# Side-chain variants of a minibinder against glutathione S-transferase T2

The starting design was a 64-residue helical minibinder, modelled against the GST N-terminal domain of glutathione S-transferase T2 from Arabidopsis thaliana. Nothing was assayed; all structures and effects on binding were computed.

Target: MKLKVYADRMSQPSRAVLIFCKVNEIQFDEILISLGKRQQLSPEFKEINPMGKVPAIVDGRLKLFESHAILIYLSSAYASVV

Starting design: QENLSPREIASGARVLAAFSDELDDDRVRRIGANAKFRRIFERLAERGDEASKKFLARIERVTQ

Modelled complex:
Amino acid sequence: MKLKVYADRMSQPSRAVLIFCKVNEIQFDEILISLGKRQQLSPEFKEINPMGKVPAIVDGRLKLFESHAILIYLSSAYASVV
Amino acid sequence: QENLSPREIASGARVLAAFSDELDDDRVRRIGANAKFRRIFERLAERGDEASKKFLARIERVTQ
């Protein structure tokens, strides 16, 4: 299963999640949600984050939003114990 | 990158705990093996956060 990151690089919280993934070599698919086109308000994105905000992730069955929750998840679940 | 305050860490951890039913056992095991993050959930549970209590119980189940 592959981590999906729903983001818009114009958003600072989105950039924080994207950079964290890249620096830590976490494999992911970046999926653009254009804030300029208000795609965060679409019914399709609302199924992932009912608050209509980026960033959000999908990892298996997990749909998680709020950048701080996402960073804690990635730090704890993807961090090497070695 | 933004530094997380203790309040931001607690808020993020509470949100994560509330969604923990969606995590598979492998992810729960990895999170539970991280002593730093396990202690965050322990502190939240001591403060009465029900989602954190449930998450800790699941961590114990999957890690023996």

The binder lay across a target strand and the helix following it. From its first helix, Val15 and Leu16 rested on target Ala69, Ile72 and Tyr73, while Phe19 covered target Leu64 and Phe65. In the next loop, Leu23 spanned target Leu62 and Tyr73. The second helix supplied Arg27, paired with target Asp59, and Ile31, seated against the target helix beside Phe37 from the binder's third helix. Throughout, residues belong to the binder unless assigned to the target.

## 1. p.Phe19Trp

The predicted effect of p.Phe19Trp on binding was detrimental. Phenylalanine had lain against target Leu64 and Phe65, but the tryptophan variant could not be placed reliably, perhaps because the larger indole fitted that surface poorly. The starting design remained the running best.

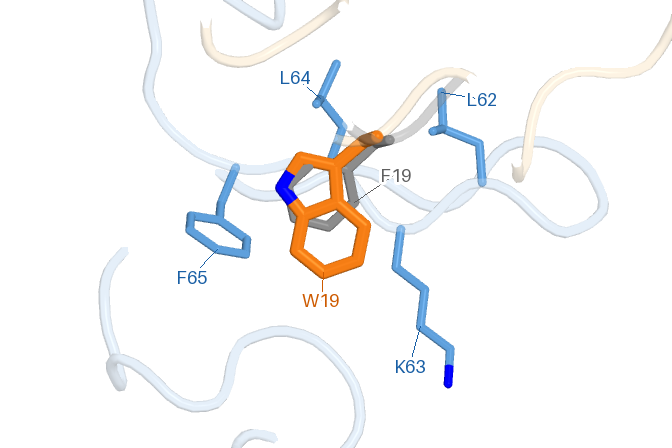
Binder p.Phe19Trp near target Leu64 and Phe65, with the old side chain gray, the new one orange and target residues blue. Here and below, any dashes link polar atoms that lie close in one sampled model; only those that persist from model to model count as bonds in the text.

## 2. p.Arg27Trp

Edited by p.Arg27Trp, the binder was expected to bind less strongly. Arg27 had formed a salt bridge with target Asp59 and hydrogen bonds to target Tyr73 and Tyr78. Tryptophan cannot supply that charge pairing, which may explain why no dependable pose emerged. The mutation was dropped.

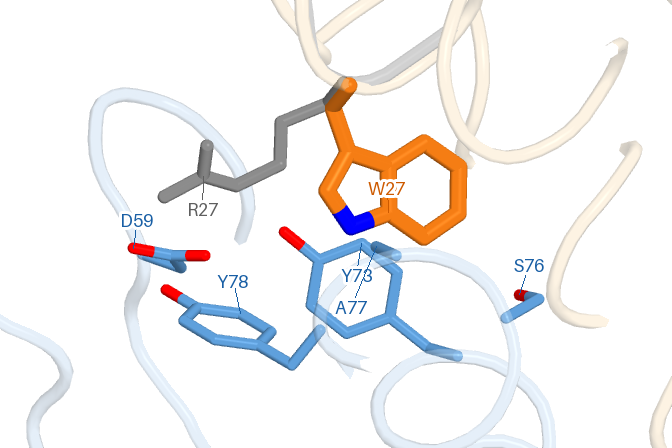
Binder p.Arg27Trp, overlaid on the earlier pose, with target Asp59, Tyr73 and Tyr78.

## 3. p.Phe37Tyr

As a result of p.Phe37Tyr, predicted affinity was neither appreciably gained nor lost. The ring still touched target Ile72 and Ser76, while packing against target Ser75 became a hydrogen bond. That exchange, with small contact shifts elsewhere, apparently balanced out, and Phe37 stayed.

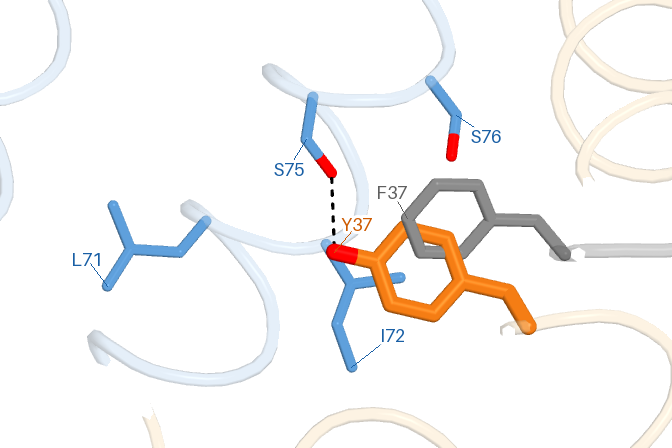
Binder p.Phe37Tyr beside target Ile72, Ser75 and Ser76.

## 4. p.Leu23Met

When p.Leu23Met was introduced into the running best, modelled binding was greatly improved. Methionine kept leucine's partners, target Leu62 and Tyr73, while Leu16 now reached target Leu64 and Arg27 reached target Ala77. A flexible, unbranched side chain in this loop may have let the flanking helices settle more closely. This variant became the running best.

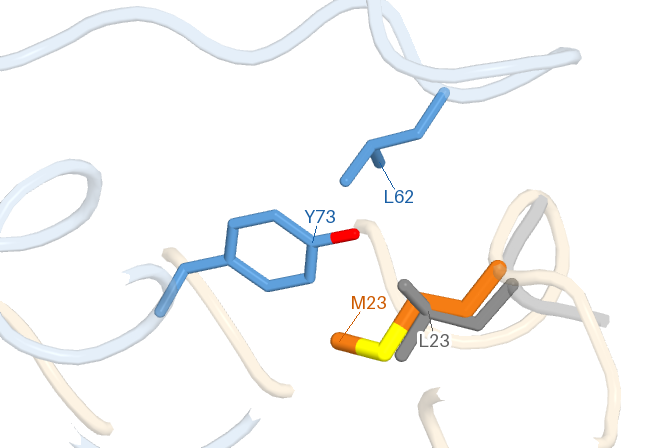
Binder p.Leu23Met with target Leu62 and Tyr73.

## 5. p.Phe37Ser

The computed effect of p.Phe37Ser was favorable. Serine gave up the ring's contacts with target Ile72 and Ser75, but stayed against target Ser76 and hydrogen-bonded to it; Arg27 lost touch with target Ala77. A compact hydroxyl seemed to suit this polar spot better than an aromatic ring. Ser37 was carried forward with Met23.

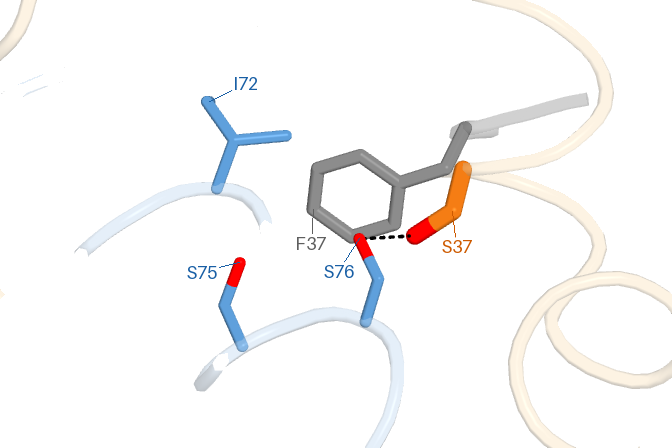
Binder p.Phe37Ser near target Ile72, Ser75 and Ser76.

## 6. p.Met23Phe/p.Asp24Glu

With p.Met23Phe/p.Asp24Glu, the binder was predicted to bind far less strongly. Met23 had nestled against target Leu62 and Tyr73, whereas Asp24 had only grazed target Gly60 and Arg61. The variant had no trustworthy pose and was set aside. The rigid ring at the more engaged position was the likelier cause, though neither mutation was tested alone.

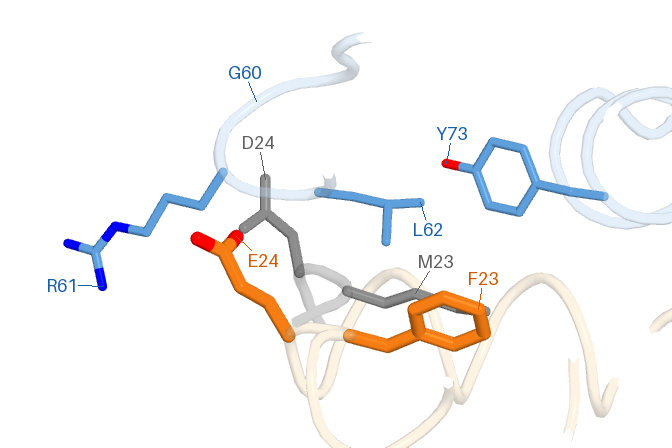
Binder p.Met23Phe/p.Asp24Glu with target Gly60, Arg61, Leu62 and Tyr73.

## 7. p.Arg30Lys

Following p.Arg30Lys, computed affinity stayed about the same. Lysine leaned from the second helix onto target Ala77 as arginine had, presumably because both offer a long aliphatic stem. The running best kept Arg30.

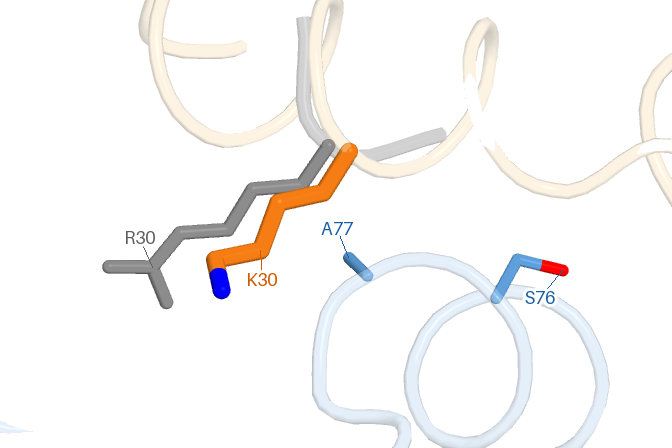
Binder p.Arg30Lys beside target Ser76 and Ala77.

## 8. p.Gly12Trp/p.Ser37Asn

When p.Gly12Trp/p.Ser37Asn was introduced, predicted binding was severely weakened. Gly12, in the first helix, had skimmed target His68, Ala69 and Ile72, and Ser37 had hydrogen-bonded to target Ser76. The variant could not be positioned with confidence. An indole probably crowded the gap between the helices, although asparagine may have contributed. Neither was kept.

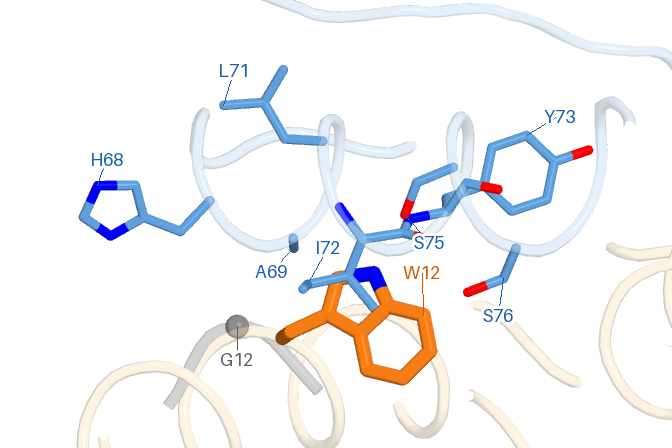
Binder p.Gly12Trp, overlaid on the earlier pose, near target His68, Ala69 and Ile72.

## 9. p.Ile31Trp

The modelled effect of p.Ile31Trp was strongly detrimental. Isoleucine had fitted among target Tyr73, Ser76 and Ala77, and its replacement left the binder's placement uncertain. That patch of helix probably had too little room for an indole, and Ile31 was retained.

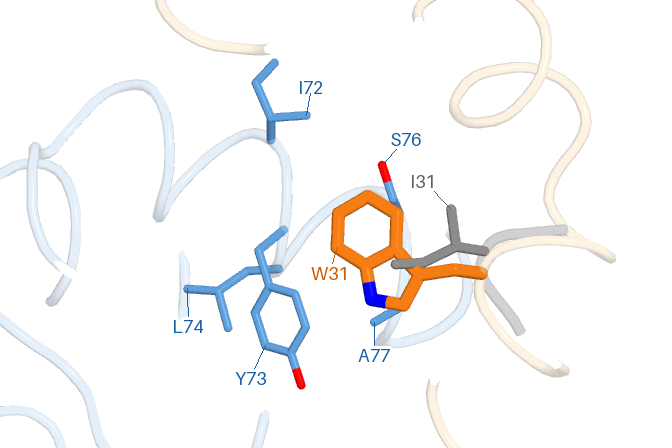
Binder p.Ile31Trp, superposed on the earlier pose, with target Tyr73, Ser76 and Ala77.

## 10. p.Ser37Lys

Carrying p.Ser37Lys, the binder was expected to hold the target much less strongly. The hydroxyl facing target Ser76 was gone, and no reliable complex emerged. Since aromatic rings had been accommodated here, lysine's charge seemed a better explanation than size alone. Ser37 stayed.

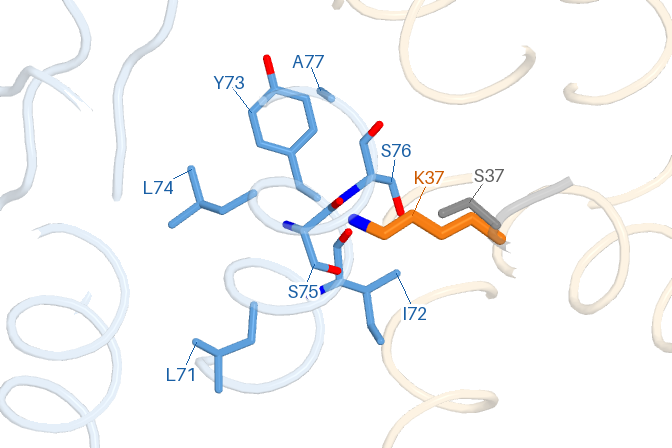
Binder p.Ser37Lys, overlaid on the earlier pose, near target Ile72, Ser75 and Ser76.

## 11. p.Glu2Leu/p.Phe19Arg

As a result of p.Glu2Leu/p.Phe19Arg, predicted affinity was gained. In the N-terminal loop, Glu2 had merely brushed target Leu71, whereas Leu2 settled onto a largely hydrophobic patch of target Phe20, Leu71, Ile72 and Ser75. Arg19 lost the ring's contact with target Phe65 but kept target Leu64, and both it and Glu22 gained hydrogen bonds to the backbone of target Lys63. The new packing, the polar bonding or both could have been responsible. The pair entered the running best.

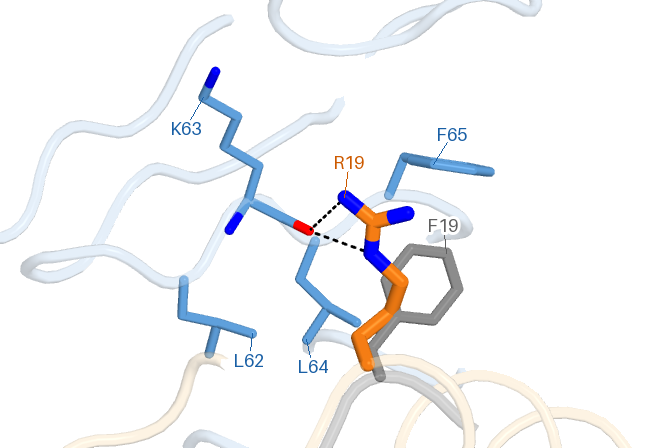
Binder p.Phe19Arg with target Lys63, Leu64 and Phe65.

## 12. p.Arg19Gln/p.Ile31Tyr

On introducing p.Arg19Gln/p.Ile31Tyr, computed binding was greatly weakened. Gln19 still touched target Leu64, but neither it nor Glu22 bonded to the backbone of target Lys63. Tyr31 kept target Ser76 and exchanged target Tyr73 and Ala77 for target Ile72. Either glutamine's shorter reach or tyrosine's bulk could have mattered, and both mutations were discarded.

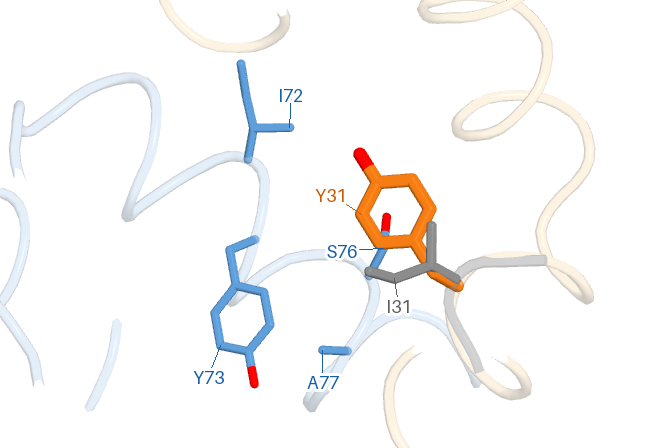
Binder p.Ile31Tyr among target Ile72, Tyr73, Ser76 and Ala77.

## 13. p.Gly12Val

The predicted effect of p.Gly12Val was highly detrimental. Valine pressed on target His68, Ala69 and Ile72, which glycine had scarcely reached, and Leu4 gained target Ile72. However, Leu2 lost target Phe20 and Ser75, and Glu8 lost target His68. Filling this gap apparently levered the binder's N-terminal end out of place, so added local contact came at a cost elsewhere. Gly12 remained.

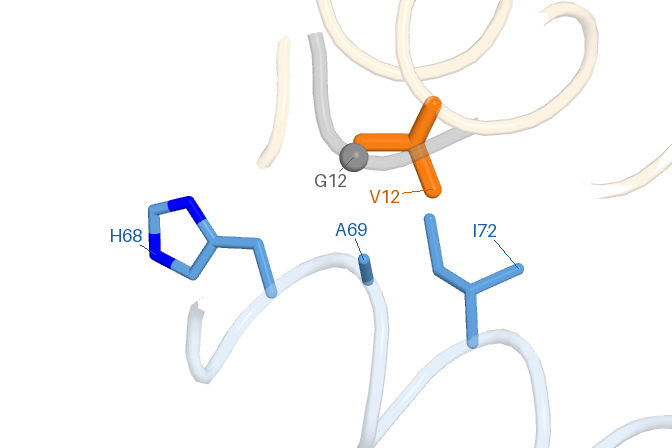
Binder p.Gly12Val facing target His68, Ala69 and Ile72.

## 14. p.Arg30Lys

Edited by p.Arg30Lys, now alongside Leu2 and Arg19, the binder was expected to bind about as strongly. Either side chain again rested on target Ala77, suggesting that the guanidinium group added little here. The running best was unchanged.

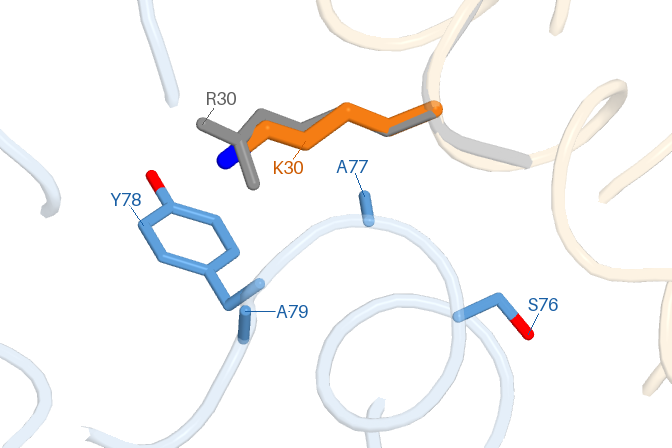
Binder p.Arg30Lys near target Ser76, Ala77 and Tyr78.

## 15. p.Leu16Phe/p.Arg27Trp

With p.Leu16Phe/p.Arg27Trp, much predicted affinity was lost. Leu16 had sat among target Leu64, Ile72 and Tyr73, while Arg27 had bonded to target Asp59 and Tyr78. No convincing pose was found, and the pair was dropped. Trp27 had already been unfavorable alone; crowding by Phe16 may have added to the loss, but was not isolated.

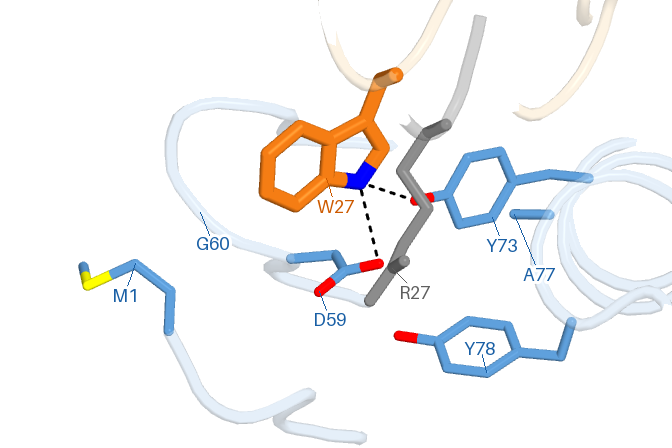
Binder p.Arg27Trp with target Asp59, Tyr73, Ala77 and Tyr78.

## 16. p.Glu22Val/p.Ile31Lys

When p.Glu22Val/p.Ile31Lys was introduced, modelled binding was sharply weakened. Glu22 had hydrogen-bonded to the strand backbone at target Leu62 and Lys63, and Ile31 had covered target Tyr73, Ser76 and Ala77. The variant's pose was unresolved. Valine may have disturbed the strand contacts, or lysine may have put charge on a mostly nonpolar patch. Neither was adopted.

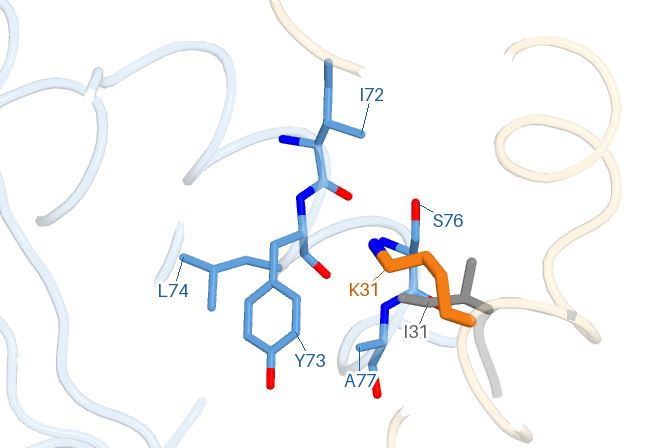
Binder p.Ile31Lys, superposed on the earlier pose, near target Tyr73, Ser76 and Ala77.

## The overall best and what the target favored

The best design carried p.Glu2Leu/p.Phe19Arg/p.Leu23Met/p.Phe37Ser. It had a confidently modelled interface and was predicted to bind far better than the start.

Final design: QLNLSPREIASGARVLAARSDEMDDDRVRRIGANAKSRRIFERLAERGDEASKKFLARIERVTQ

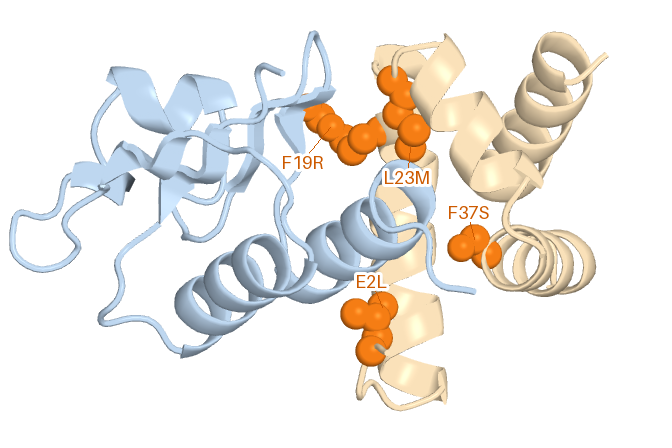
The final complex, with the target pale blue, the binder pale orange and side chains differing from the start as orange spheres.

The predictions favored aliphatic side chains around target Tyr73: leucine at binder position 16, isoleucine at 31 and especially methionine at 23. They also favored polar anchors around this core, with Arg27 paired to target Asp59 and a small hydroxyl at 37 bonding to target Ser76. Leu2 on the patch around target Phe20 and Arg19 at the target strand were favored as a pair, with Glu22 also holding that strand's backbone. Position 30 accepted arginine or lysine.

The predictions argued for keeping glycine at 12, and against tryptophan at 19, 27 or 31 and lysine at 37. Aromatic rings at 16 or 23, and tyrosine or lysine at 31, also looked unfavorable, though only on the evidence of paired mutations.